Mutating a minibinder against a TraR/DksA zinc finger protein

The target, a TraR/DksA C4-type zinc finger protein from Thaumasiovibrio, or possibly one domain of it: MKIIAARQDALVERIEGEFAHKRQQLEHQLVRECEGTLSPKQFADTEELILLGQHSLNSHTRELALRVERLDAAMCARRIGMYGLCADCEETIPLYDLEIDPAEPRCFECRCKHLHNEMQW

The starting design, a minibinder of 94 residues: MDRFREILERYRDDPEAAADELFDEMERDEEGRELQREWDRDKRRLPPGEREAVDRLLERLAEYREQRYSERQRELLRRLMQAQLRQIRRQLDR

This is the structural model for those sequences.
Amino acid sequence: MKIIAARQDALVERIEGEFAHKRQQLEHQLVRECEGTLSPKQFADTEELILLGQHSLNSHTRELALRVERLDAAMCARRIGMYGLCADCEETIPLYDLEIDPAEPRCFECRCKHLHNEMQW
Amino acid sequence: MDRFREILERYRDDPEAAADELFDEMERDEEGRELQREWDRDKRRLPPGEREAVDRLLERLAEYREQRYSERQRELLRRLMQAQLRQIRRQLDR
């Protein structure tokens, strides 16, 4: 199933809005945690913020970094014409799932496989 | 833990130099691995939450050895570690 252009635009707009907000939050957390040894100018791009956030001792900051990473990946997928396709198998992600989380990277089947592997039940 | 504290004391007013020393020891020689083993023995002296923070720092340093970071990435991570080392030192100084 292909997402119609108007619906895709609305979903991506939600991604971009959340990305701007969450990226700013992540930046503020890292500046605070670095006690003034880093400035906003030193965070040249999103990849650097994600890297630093993933190494934070603060769990909230790590969660922000993961969310920013997922949002960034969805924006990249849009730019290369792959938004809405599963990152693992390239099947279409159901619109229902994208309306719940526009940055969802996996179809239901691959999401179940991924979640099962992480839980290691 | 004597080695970890010696580094922090030697570079008391220079957290960047302390971070450089720890990166080099954790990355390149057996002394860095011994520092981590000594911490594993001594960390029970800290409250559980602070213990977890130090564990994560040491875990990230060990991951640094396993991954290739660019020089800019290393610089950014080093500055983050400066702040983290100050926090850990305050916990150890009592």

The site is a stretch of target helices and loops. It offers the nonpolar side chains of C34, L38, L51, L52 and L57, the ring of H55, the acidic E35 and E48, and the basic R62. The starting binder meets it mainly with helices 4 and 5.

Nothing here is measured: every structure and every effect on binding is a computed prediction. Each mutant is made from the best design so far, called the incumbent, and compared with it.

1. Does the R79V mutant outperform the starting design at binding? Prediction: No, they perform alike, and the starting design remains the incumbent. R79, on binder helix 5, rests against target L38, and valine does the same. A small nonpolar side chain seems able to stand in for the long arginine, so the positive charge appears dispensable here.

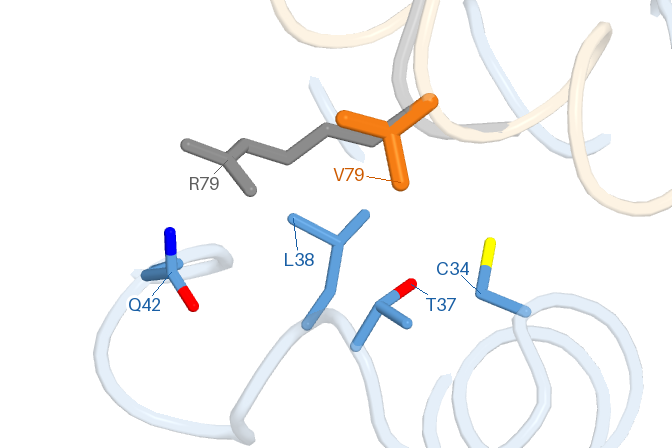
R79V is shown with the old side chain in gray, the new one in orange, and target C34, T37, L38 and Q42 in blue. Only one of the repeated predictions is pictured each time, with dashes for its possible hydrogen bonds; a bond that most other predictions lack is treated as absent in the text.

2. How does the R60Q mutant bind compared with the incumbent? Prediction: It binds more tightly and becomes the incumbent. On binder helix 4, R60 lies against target H55. Glutamine keeps that contact and adds a hydrogen bond to the H55 backbone. Its shorter, neutral side chain probably places a polar group where the target's main chain can use it.

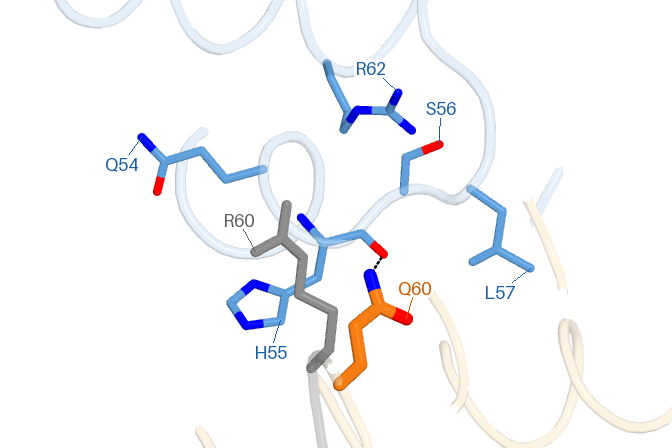
R60Q is shown with target Q54, H55, S56, L57 and R62.

3. Does Q84M weaken or strengthen the association with the target? Prediction: It weakens it, and Q84 stays. This glutamine on binder helix 5 hydrogen-bonds to the backbone of target H55 and touches target L57. Methionine touches target S56 and L57 but has no amide to make the bond. The added packing apparently does not repay that loss.

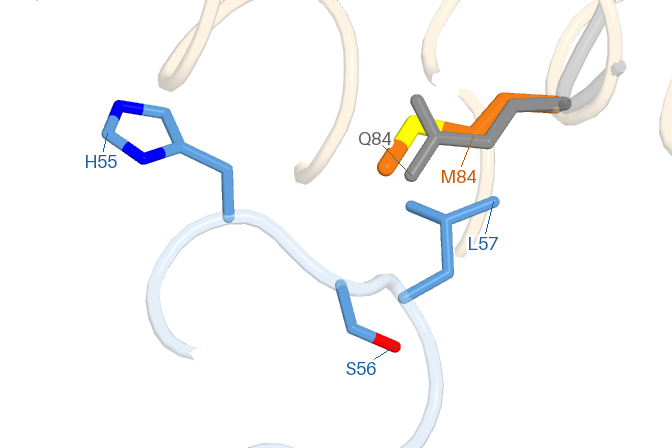
Q84M is shown with target H55, S56 and L57.

4. Does the L57F mutant retain less affinity than the incumbent? Prediction: No, it holds more, and the mutation is carried forward. The binder's L57, on helix 4, only grazes the target residue that happens to be L57 too. Phenylalanine settles against it, and binder L76 gains a contact with target L38. The larger ring plausibly fills a gap that leucine leaves open.

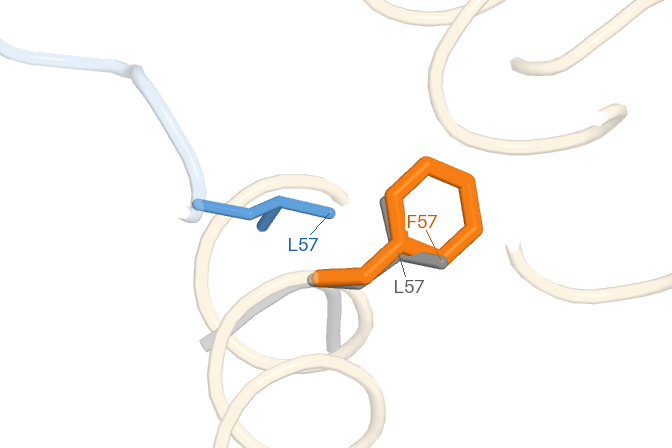
The binder's L57F is shown beside the target's L57.

5. Is the design a worse binder after R56K? Prediction: No, it binds about the same, and R56 stays. This arginine on binder helix 4 touches target L57 and R62, bringing two positive charges close together. Lysine keeps the L57 contact and stops packing against R62, but its charge remains nearby, so any repulsion probably persists.

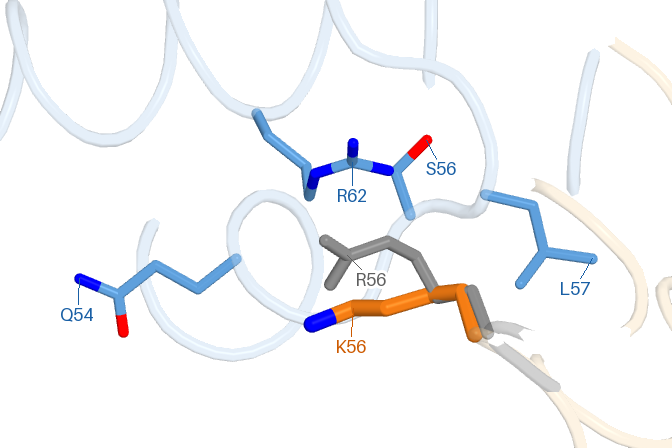
R56K is shown with target Q54, S56, L57 and R62.

6. Is the combined effect of E25I and L80F on affinity enhancing, neutral or detrimental? Prediction: Enhancing, and both mutations join the incumbent. On binder helix 5, L80 touches target L52 and H55. Phenylalanine keeps both and also reaches target L30, E33, C34 and S56. Position 25, on binder helix 2, has no lasting target contact before or after. The broad aromatic ring is the likelier source of the gain, but neither mutation is tested alone.

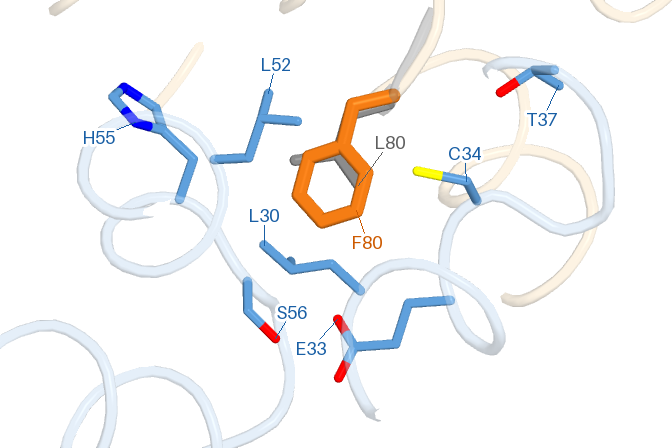
L80F is shown with target L30, E33, C34, T37, L52, H55 and S56.

7. Does the Q73D mutant outperform the incumbent at binding? Prediction: No, it underperforms by a wide margin and is dropped. Q73, on binder helix 5, lies against target L51. The aspartate mutant cannot be placed reliably on the target, so its contacts are unknown. One possible cause is the cost of holding a negative charge against a leucine, on a target helix that also carries E47 and E48.

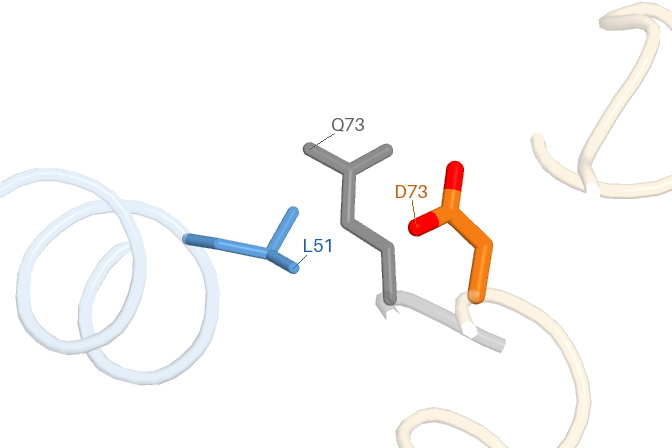
Q73D is shown with target L51, the mutant laid onto the earlier design's pose.

8. How does the A19L mutant bind compared with the incumbent? Prediction: It binds more tightly and takes over as the incumbent. Neither alanine nor leucine at this position on binder helix 2 stays in contact with the target. Elsewhere, binder R56 gains a hydrogen bond to the backbone of target S56. Leucine might improve the binder's internal packing, but the contacts do not establish the cause.

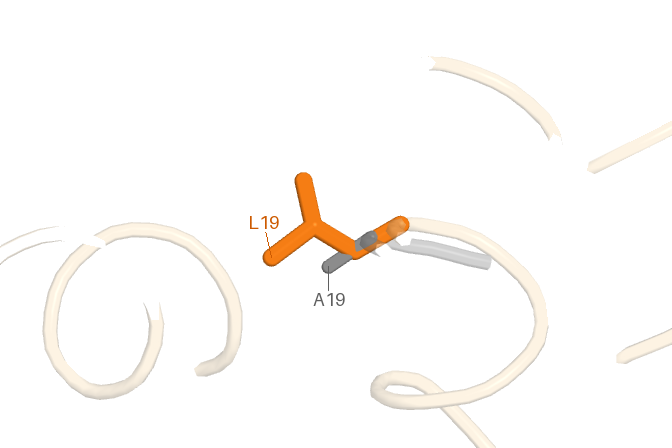
A19L is shown with no target residue close enough to draw.

9. Does L76D weaken or strengthen the association with the target? Prediction: It weakens it greatly, and L76 stays. This leucine on binder helix 5 sits against target L38 and E48, whereas aspartate holds no stable contact. Its neighbors suffer too: binder R72 loses its hydrogen bond to the target Q42 backbone, R79 its packing against target T37, and F80 its contact with target H55. A carboxylate probably suits neither the nonpolar L38 nor the acidic E48, unsettling the whole helix's fit.

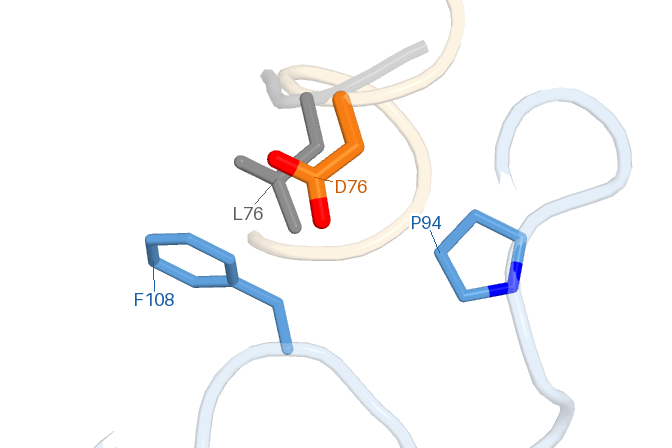
L76D is shown with target P94 and F108, the old binder laid onto the new pose.

10. Does the E50Q mutant retain less affinity than the incumbent? Prediction: No, it retains about the same, and the incumbent stands. Position 50 is on binder helix 4, but neither glutamate nor glutamine engages the target steadily. Removing a charge away from the contact surface seems to matter little.

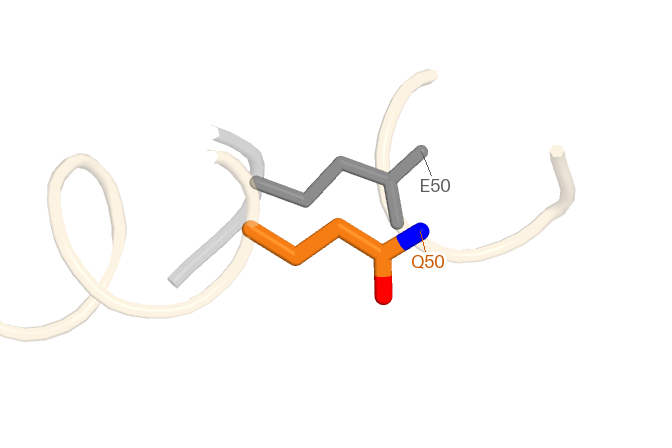
E50Q is shown with no target residue near enough to include.

11. Is the design a worse binder after Q84N and Q91A together? Prediction: No, it binds about the same, and neither mutation is kept. Both lie on binder helix 5, where position 91 has no lasting target contact either way. N84 preserves the hydrogen bond to the target H55 backbone and the contact with target L57, suggesting that a shorter amide can serve. Other shifts may offset one another. Binder E52 gains a salt bridge to target R62, and binder A53 and L76 gain contacts with target L57 and Q42, respectively. Meanwhile, binder R56 loses its bond to target S56, and binder Q87 lets go of target E35.

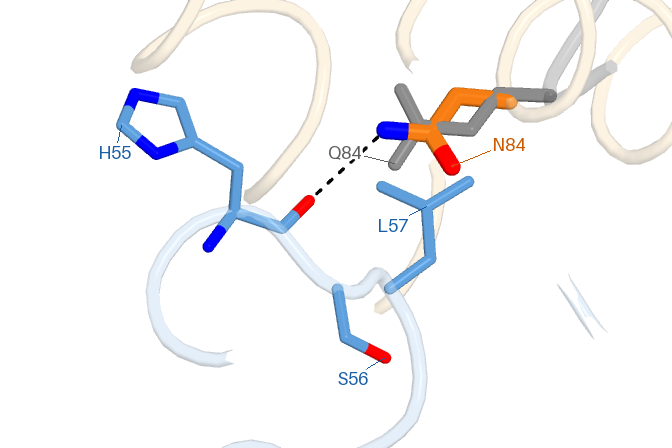
Q84N is shown with target H55, S56 and L57.

12. Is the effect of D29E on affinity enhancing, neutral or detrimental? Prediction: Neutral, so D29 stays. The mutation lengthens an acidic side chain on binder helix 3 that has no regular partner on the target in either form. The hydrogen bond from binder R56 to the target S56 backbone disappears without evident cost, which suggests that it contributes little.

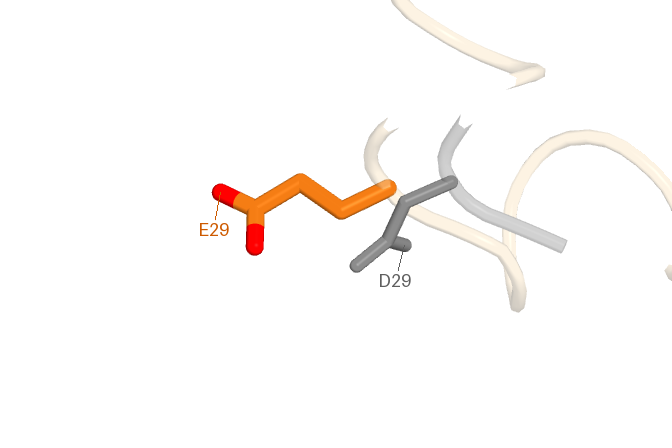
D29E is shown with no target residue within drawing range.

13. Does the Q82E mutant outperform the incumbent at binding? Prediction: No, they perform alike, and the incumbent is unchanged. On binder helix 5, glutamine and glutamate both just brush target T37. The new negative charge is probably tolerated because it sits at the rim of the interface, where it can stay in water.

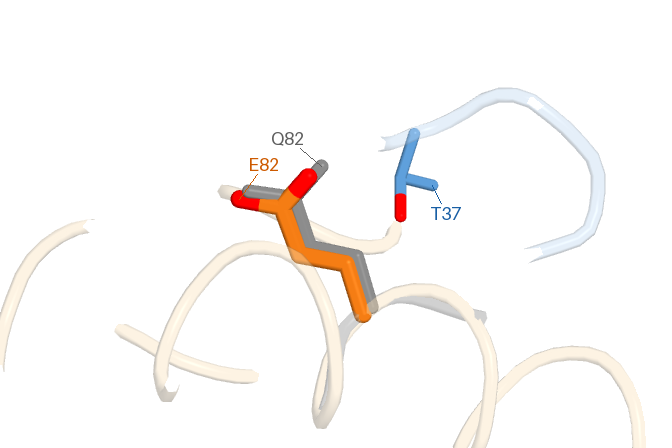
Q82E is shown beside target T37.

14. How does the Q36L mutant bind compared with the incumbent? Prediction: It binds much as the incumbent does and is not carried forward. Position 36, on binder helix 3, makes no persistent target contact as glutamine or leucine. The added nonpolar surface apparently finds nothing on the target to cover.

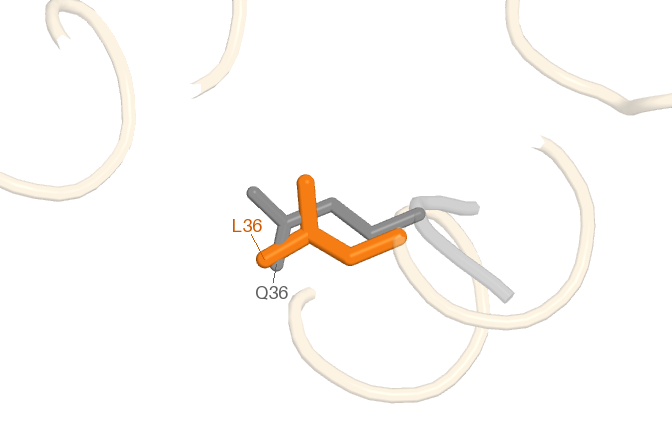
Q36L is shown with no target residue close enough to draw.

15. Does E38D weaken or strengthen the association with the target? Prediction: It does neither, and E38 stays. Shortening this side chain on binder helix 3 preserves its charge, and neither version holds on to the target. Binder R56 again loses its bond to the target S56 backbone, again with no apparent penalty.

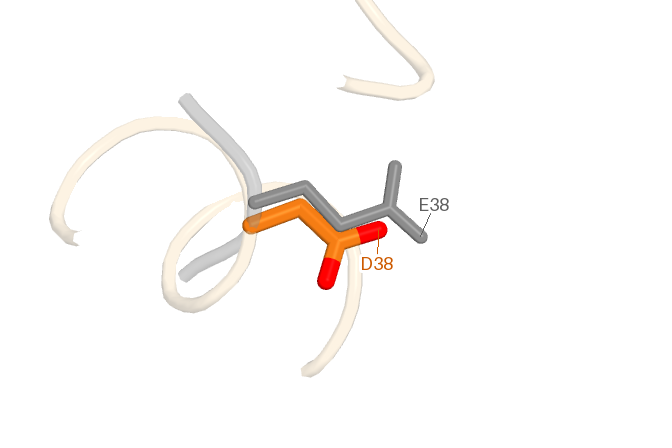
E38D is shown with no target residue near enough to include.

16. Does the Q73S mutant retain less affinity than the incumbent? Prediction: No, it retains about the same, and Q73 stays. Glutamine on binder helix 5 lies against target L51, while serine scarcely reaches it. That packing therefore seems optional, and the large predicted loss with Q73D more likely reflects aspartate's charge than its shortness.

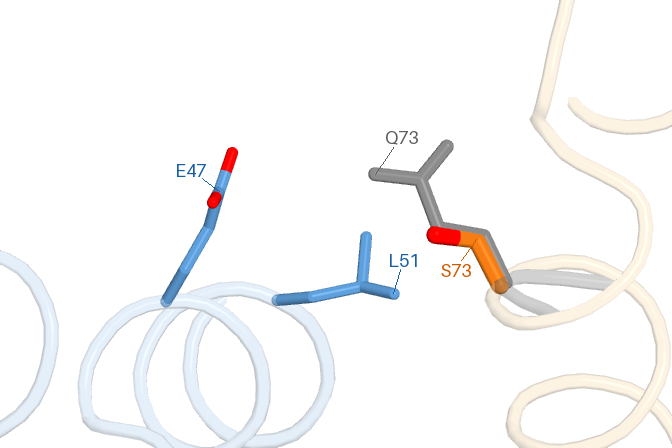
Q73S is shown with target E47 and L51.

17. Is the design a worse binder after R79K? Prediction: No, it binds about the same, and R79 stays. Both residues on binder helix 5 touch target T37 and L38 and hydrogen-bond to T37 through their own backbone. Binder R56 loses its bond to target S56. Taken with R79V, this suggests that position 79 needs only some hydrocarbon to lay against the target loop.

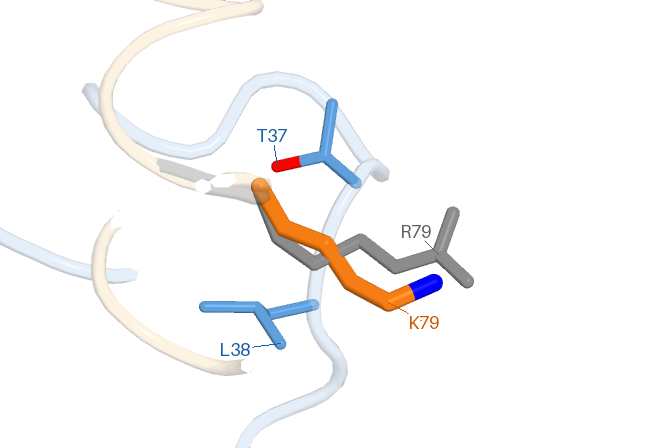
R79K is shown with target T37 and L38.

18. Is the effect of Q84L on affinity enhancing, neutral or detrimental? Prediction: Detrimental, and the mutation is dropped. Leucine on binder helix 5 keeps glutamine's contact with target L57 but cannot hydrogen-bond to the target H55 backbone. Binder R56 and R79 also lose their bonds to target S56 and T37, while binder R86 trades a bond to the target E35 backbone for one to T37. As with methionine, the missing amide is the likeliest cause.

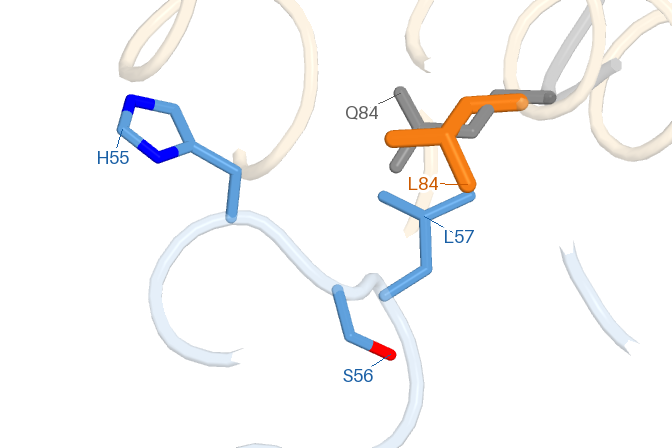
Q84L is shown with target H55, S56 and L57.

The best design overall is mutant 8, which carries A19L, E25I, L57F, R60Q and L80F. It is predicted to bind far better than the starting design, and its interface is modelled with confidence.

Its sequence: MDRFREILERYRDDPEAALDELFDIMERDEEGRELQREWDRDKRRLPPGEREAVDRFLEQLAEYREQRYSERQRELLRRFMQAQLRQIRRQLDR

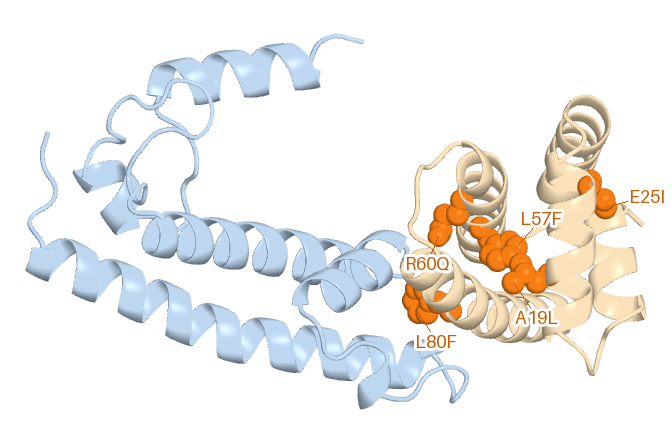
The whole final complex is shown with the target in pale blue, the binder in pale orange, and the side chains that differ from the start as orange spheres.

What does this target want from a binder? The predictions favor a nonpolar face on binder helix 5. Leucine at 76 covers target L38 and E48, and leucine at 77 meets target L51 and H55. Phenylalanine at 80 spreads from target L30 and C34 across to L52 and H55, although its benefit is seen only together with E25I. On helix 4, phenylalanine is favored over leucine at 57, though its contact with target L57 is not a steady feature of the final model.

Beside that face, the predictions favor neutral amides that bond to the target H55 backbone: glutamine at binder position 60, and glutamine or perhaps asparagine at 84. Binder R72 pairs with target E48, and binder R86 and R90 with target E35, but no mutant tests these salt bridges. Binder positions 56, 79 and 82 tolerate the substitutions tried. Mutations away from the interface are mostly neutral, yet A19L shows that one can improve predicted binding.

The predictions argue most strongly against aspartate at binder positions 73 and 76, near the target's leucines and acidic side chains. They also disfavor replacing the amide at 84 with a nonpolar side chain, even one that keeps its packing.